# Side-chain swaps in a minibinder against a carboxymuconolactone decarboxylase-like protein

The binder covered a largely hydrophobic surface of helices and adjoining loops, rich in aromatic side chains and edged with polar ones. This surface belonged to a carboxymuconolactone decarboxylase-like domain-containing protein from Actinomycetes.

Target sequence, possibly a single domain: MTASEETVDAQRQKGLDMMSKVYGWEFADGPGAFFAHTADHLFGEVWTREELSVRDRRLLLLGALAGSGQVDVAEIQAGAALGNGELTPGQLEEVALFLCYYVGWPIGTKMNTVIGKAIRDHAKSQQ

Starting binder, 64 residues: SKEPNQMEFEVLLVYARAMKEAEREGDFEEFREVYRDMVEYFSGKGFSEEDIEEAFDLGMSLFR

Predicted structure:
Amino acid sequence: MTASEETVDAQRQKGLDMMSKVYGWEFADGPGAFFAHTADHLFGEVWTREELSVRDRRLLLLGALAGSGQVDVAEIQAGAALGNGELTPGQLEEVALFLCYYVGWPIGTKMNTVIGKAIRDHAKSQQ
Amino acid sequence: SKEPNQMEFEVLLVYARAMKEAEREGDFEEFREVYRDMVEYFSGKGFSEEDIEEAFDLGMSLFR
Repeated sequence: MTASEETVDAQRQKGLDMMSKVYGWEFADGPGAFFAHTADHLFGEVWTREELSVRDRRLLLLGALAGSGQVDVAEIQAGAALGNGELTPGQLEEVALFLCYYVGWPIGTKMNTVIGKAIRDHAKSQQ
Repeated sequence: SKEPNQMEFEVLLVYARAMKEAEREGDFEEFREVYRDMVEYFSGKGFSEEDIEEAFDLGMSLFR
């Protein structure tokens, strides 16, 4: 193989493909050990396990983000769910409502706000 | 070095995307604010200064 050819090994490509599916974005390959652990292991091995779908894992992650108070990150997950056609706006509103009863009003209201923003942003992208 | 979980990686992407957008718009104040927030978050999760610098470089490289 010549030095001018550039390939990504199978494990890295598997991780990059899953990252693209999870976020709905295009990702460049990245250097370094930090990215290797993220792409090859988290996305390439954990997210790719078939016992739970990407949609099921996303719903679990939304619950974990709410339970830990990390609602700012939930907007990204809601946006990806909408962009990939995994969940409808009504289903995401149902997620926010359901979580209020388990994480309480302060966090639940914040979840509803960021989910609402993701829904409005998605609606604008459809114009 | 510490292995990231999904949430930590998502936070990196949020900050990096926001910093890239601020850079494209020439909004230096917003860039500095987001950078500060990123450092605070990762420091609070136990990442070393070196790990945070690597995370920053990675994050900025992922968005065109």

All structures and binding effects described here came from computational prediction, not from experiments.

Initially, the binder's first helix lay against target residues including M19, Y23, L42, Q70 and V73, while its third helix covered target F34 and F35. Each variant was built on the current lead, the best design up to that point, and compared with it. All swaps were in the binder.

## 1. M7Q

Binder M7, in the first helix, rested against target L65 and Q70. In silico, the M7Q variant's affinity improved over that of the starting design, and it became the current lead. The glutamine gave up L65 but formed a hydrogen bond with Q70, while binder L58 gained contact with target G30. Pairing the amide side chains may explain the gain.

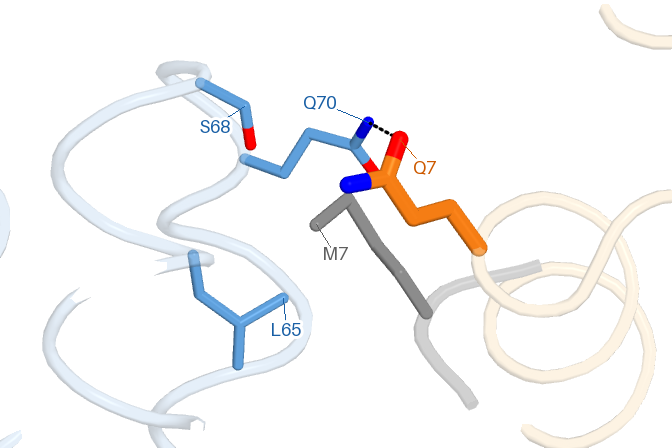
M7Q beside target L65, S68 and Q70, with the old side chain in gray, the new one in orange and target residues in blue. Each close-up shows one of several predicted models, with close polar atoms joined by dashes; the text follows the consensus of the predictions, so the two can differ.

## 2. F63I

Binder F63, in the C-terminal tail, lay against target W25 and F27. After F63I, the binder was predicted to hold the target more loosely than the current lead did, so phenylalanine stayed. The isoleucine could not be placed reliably. A smaller, branched side chain probably could not replace a flat ring against this aromatic loop.

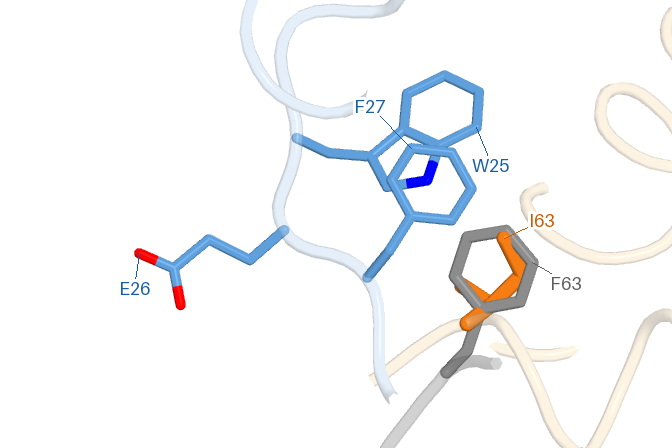
F63I beside target W25, E26 and F27.

## 3. Q7I, E10G and V14L

In the first helix, binder Q7 was hydrogen-bonded to target Q70 and binder E10 to target Y23, while V14 only grazed target V73 and I76. Taking on Q7I, E10G and V14L brought a large improvement in predicted binding, and all three were carried forward.

I7 nestled against target A64, L65 and Q70, and L14 against target D72, V73 and I76. G10 made only faint contact with target Y23 and V73. Better hydrophobic packing and removal of a partly buried charge plausibly outweighed the lost hydrogen bonds, although no swap could be credited alone.

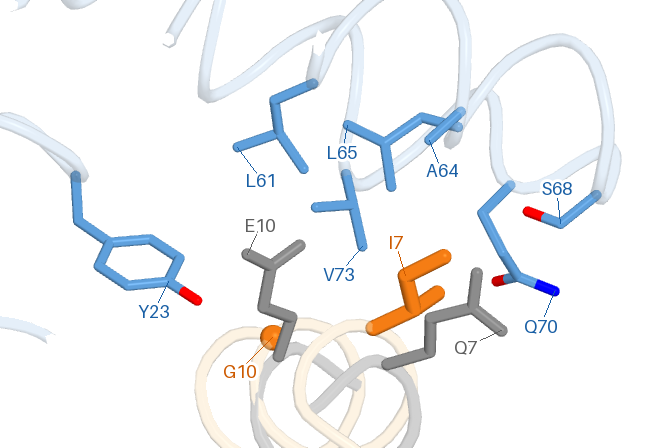
Q7I and E10G among target Y23, A64, L65, Q70 and V73.

## 4. Q6Y, I7A, L62M and R64V

Binder Q6 formed a hydrogen bond with target T38 and touched L42, while I7 met target A64, L65 and Q70. In the third helix, L62 touched target F35 and shared a backbone hydrogen bond with target A28, which the tail's R64 also contacted. The variant's computed affinity fell far below the current lead's, and it was dropped. None of the new residues had a dependable position. Crowding by tyrosine or lost packing with alanine could have contributed.

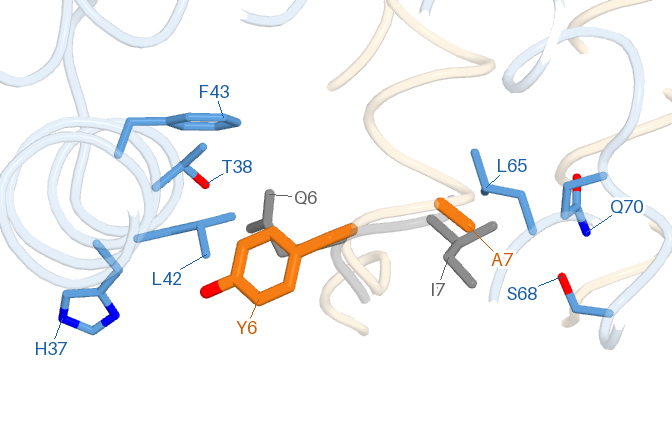
Q6Y and I7A near target T38, L42, L65 and Q70.

## 5. P4M, G10E and L14V

Binder P4, in the N-terminal loop, touched target F34. G10 sat lightly against target Y23 and V73, and L14 covered target D72, V73 and I76. With the three swaps, the modelled binder held on more loosely, and the current lead stood.

M4 kept F34, E10 pressed against Y23 and V73, and V14 retained only I76. Burying a carboxylate again may have been costly, but the smaller valine and the loss of proline were also candidates.

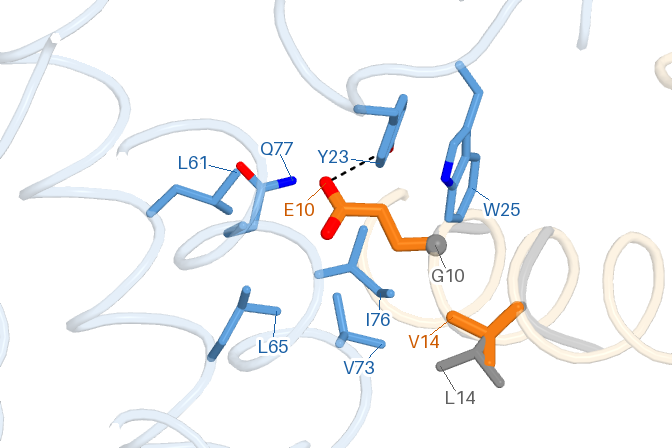
G10E and L14V near target Y23, V73 and I76.

## 6. L13M, Y41Q and L62H

Binder L13, in the first helix, lay against target Y23 and F27, and Y41, in the second, brushed target Q70. L62 engaged target A28 and F35. Adopting these swaps resulted in a large predicted loss of binding, and none was kept. The new side chains' placement was uncertain, leaving no contacts to explain the loss. Polar histidine may have been a poor substitute for leucine beside F35.

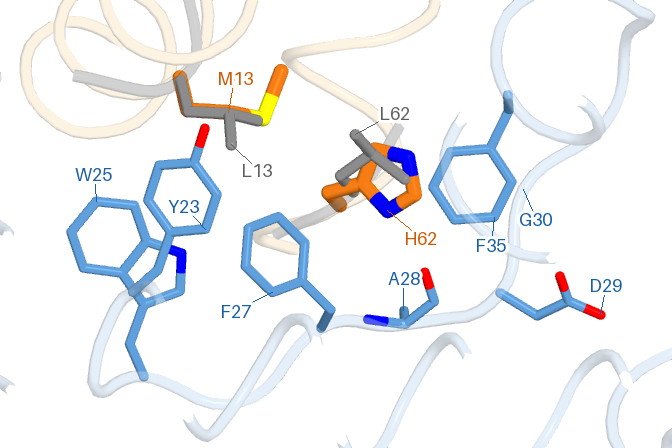
L62H and L13M near target Y23, F27, A28 and F35.

## 7. E21K

Binder E21, late in the first helix, had no consistent contact with the target. In silico, the E21K variant's affinity was on par with that of the current lead, which was retained. Lysine made no lasting contact either, so the charge reversal was probably too remote to matter.

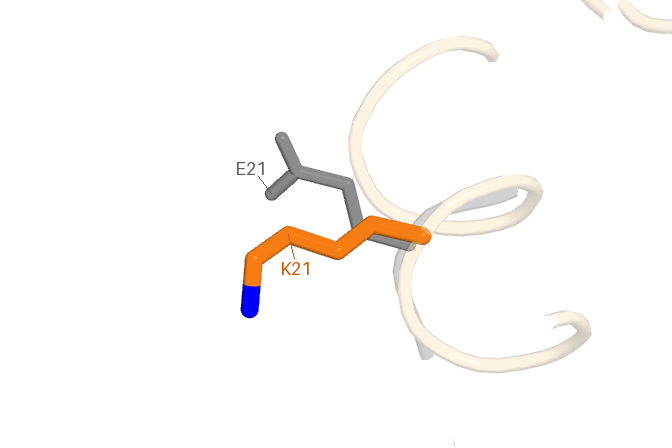
E21K, with no target residue close enough to be drawn.

## 8. E3H, P4S and L58Q

Binder E3 and P4 both leaned on target F34, and L58, in the third helix, covered target G30, F34 and F35. After these swaps, the binder's predicted hold was far looser, and the variant was discarded.

H3 and S4 had no stable contacts. Q58 instead formed a hydrogen bond with the backbone of target P31, and binder Y41 gained one with target Q70. These polar links apparently could not make up for the lost packing around F34.

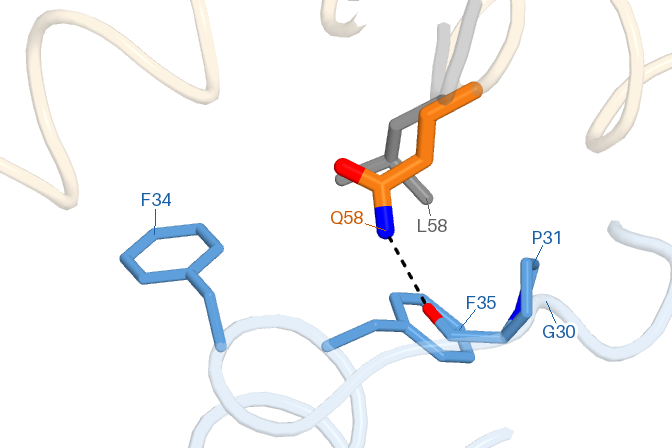
L58Q beside target G30, P31, F34 and F35.

## 9. Q6P, Y15K, F28E and R64K

Binder Q6 was hydrogen-bonded to target T38 and touched L42, and R64 rested on target A28. Binder Y15 and F28, in the first and second helices, lay outside the interface. Together the swaps improved predicted binding, and the variant became the current lead.

P6 kept L42 without the hydrogen bond, K64 only skimmed A28, and binder F9 gained target F43. K15 and E28 remained out of contact. Proline is often tolerated in a helix's first turn and may have steadied it, but its effect was not isolated.

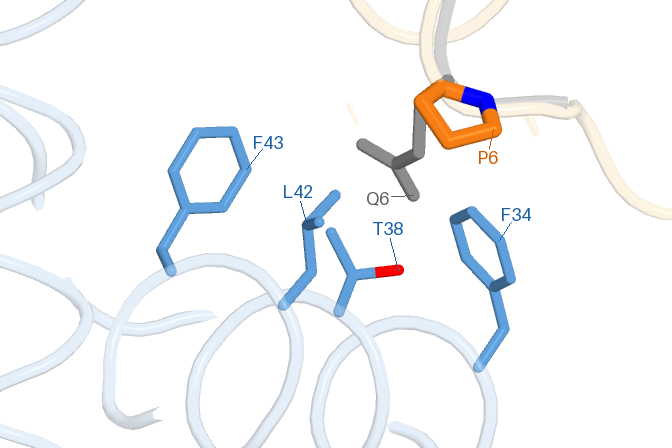
Q6P near target F34, T38, L42 and F43.

## 10. L14V, R17K and S61N

Binder L14 touched target D72 and I76, R17 in the same helix lay on target W25, and S61 in the third helix skirted the target loop from A28 to P31. The variant's computed affinity was level with the current lead's, and it was not adopted.

V14 shifted to target V73, K17 kept W25, and N61 grazed target A28 and D29. Lysine, like arginine, can lay a long cationic side chain against a ring. The tolerance of valine here suggested that G10E or P4M mattered more in variant 5.

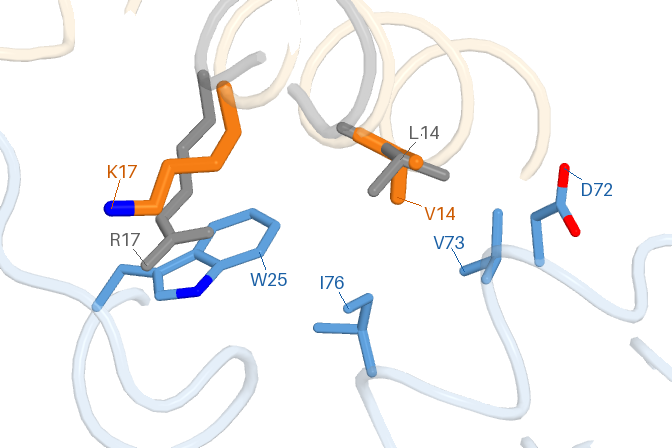
L14V and R17K near target W25, D72, V73 and I76.

## 11. E21K

In the current lead, binder E21 still lacked a steady partner on the target. After E21K, the binder was expected to hold on about as tightly as before, and glutamate stayed. Lysine again found no partner, consistent with a position outside the interface.

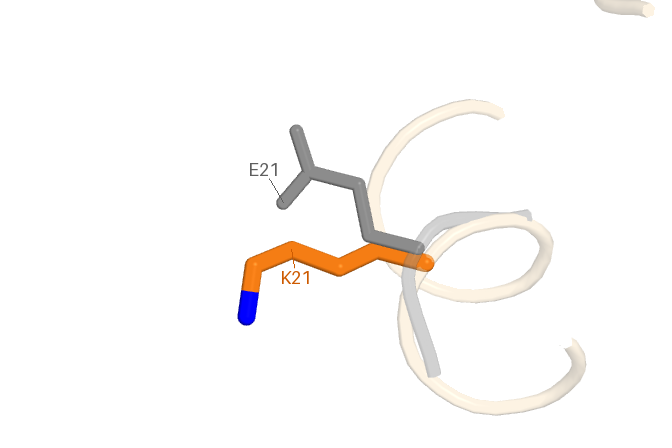
E21K, with no target residue within drawing range.

## 12. F9W

Binder F9, in the first helix, sat among target M19, F34, F35, T38 and F43. Taking on F9W led to a predicted loss of binding, so phenylalanine was kept. Tryptophan preserved these contacts except for M19, suggesting that its larger ring fitted the hydrophobic pocket less well.

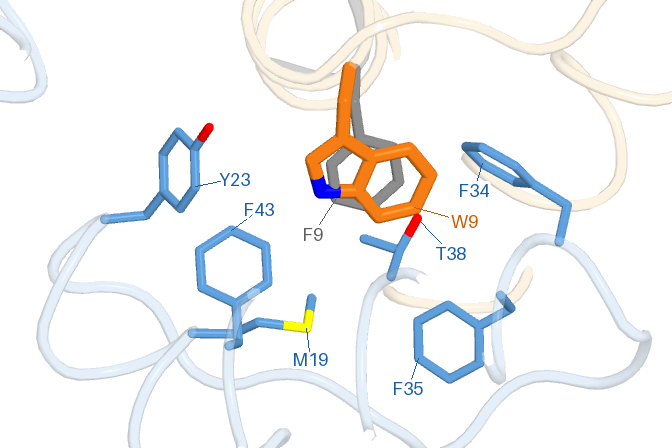
F9W among target M19, F34, F35, T38 and F43.

## 13. L14M

Binder L14 lay against target D72 and I76. In silico, the L14M variant's affinity roughly matched the current lead's, and leucine remained. Methionine touched only D72, so the I76 contact appeared to contribute little.

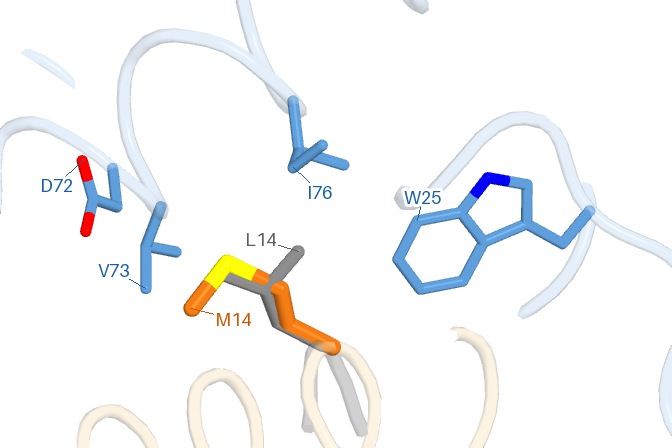
L14M near target W25, D72, V73 and I76.

## 14. G10H, L13W and L62I

Binder G10 scarcely reached target Y23 and V73, L13 met target Y23 and F27, and L62 engaged target A28 and F35. After the swaps, the modelled binder held on far more loosely, and all three were dropped.

H10 formed a hydrogen bond with Y23 and packed against target L61 and V73. W13 additionally reached target M19, F35 and T38, and I62 added target F27. Binder E3 traded target F34 for a hydrogen bond with target H37, and binder A55 met F34. Meanwhile, binder F9 lost M19 and F35, so the added bulk may have gained contacts by disturbing a better-fitting residue.

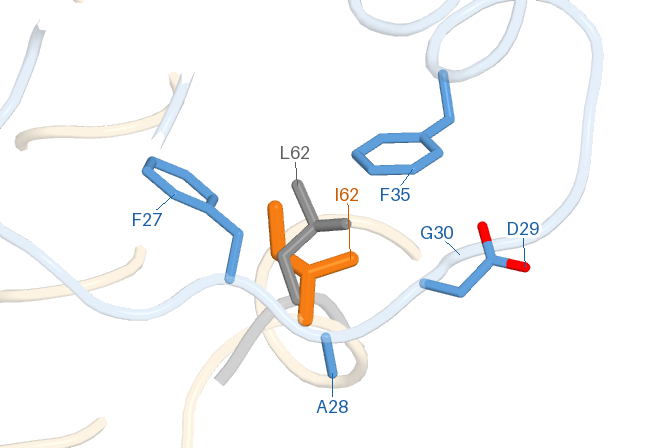
L62I beside target F27, A28 and F35.

## 15. F63W

Binder F63 rested on target W25 and F27. Introducing F63W caused a large loss of predicted binding, and the current lead stood. Tryptophan kept both partners, binder K64 gained target F27, and binder I7 lost target A64. The bigger ring may have shifted the binder, although these modest changes did not explain the size of the loss.

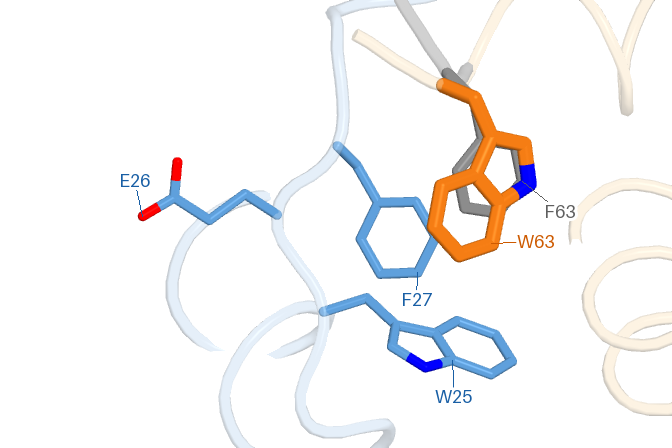
F63W beside target W25, E26 and F27.

## 16. K64R

Binder K64, at the C-terminus, made only glancing contact with target A28. The K64R variant's computed affinity was comparable to the current lead's, so lysine stayed. Arginine settled onto A28, binder V11 gained target V73, and binder I7 lost target A64. Either basic residue seemed acceptable here.

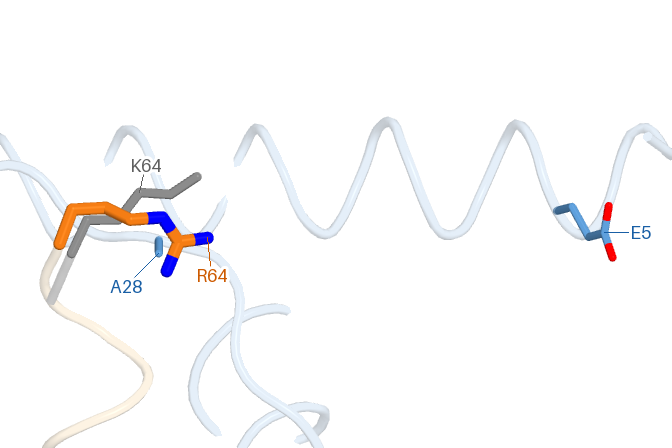
K64R near target E5 and A28.

## The best design and what the predictions favored

Variant 9 was the best design overall, with a confidently modelled interface and far better predicted binding than the start. It carried Q6P, M7I, E10G, V14L, Y15K, F28E and R64K.

Final sequence: SKEPNPIEFGVLLLKARAMKEAEREGDEEEFREVYRDMVEYFSGKGFSEEDIEEAFDLGMSLFK

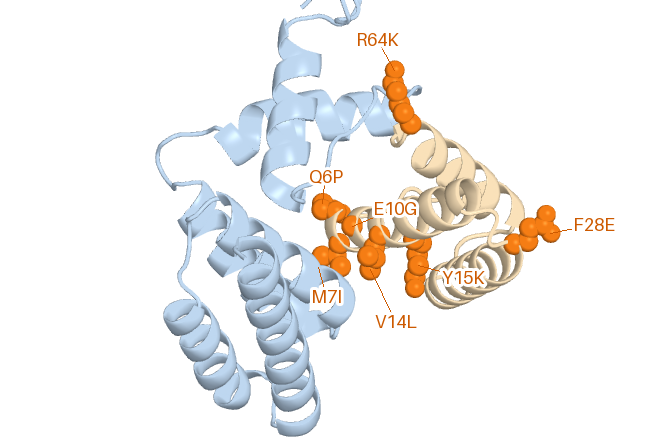
The final complex, with the target in pale blue, the binder in pale orange and side chains that differ from the start as orange spheres.

The predictions favored a hydrophobic binder face with closely matched side-chain sizes. Single swaps supported phenylalanine at position 9, in the pocket around target M19, F35 and F43, and at position 63, against target W25 and F27. Tryptophan fared worse at both, as did isoleucine at 63.

Combined swaps pointed, less directly, to isoleucine at 7 against target A64 and L65, glycine at 10, and leucine at 13 against target Y23 and F27. They also favored keeping target F34 and F35 covered by binder E3, P4, L58 and L62, with L62's backbone bonded to target A28. Proline was accommodated at 6.

Position 14 accepted leucine, methionine or, alongside other swaps, valine. Positions 17 and 64 appeared to take arginine or lysine, and 21 either charge. Although glutamine beat methionine at 7, the predictions generally argued against polar replacements over target F34 and F35, and against extra bulk at the interface's center, even where it added contacts.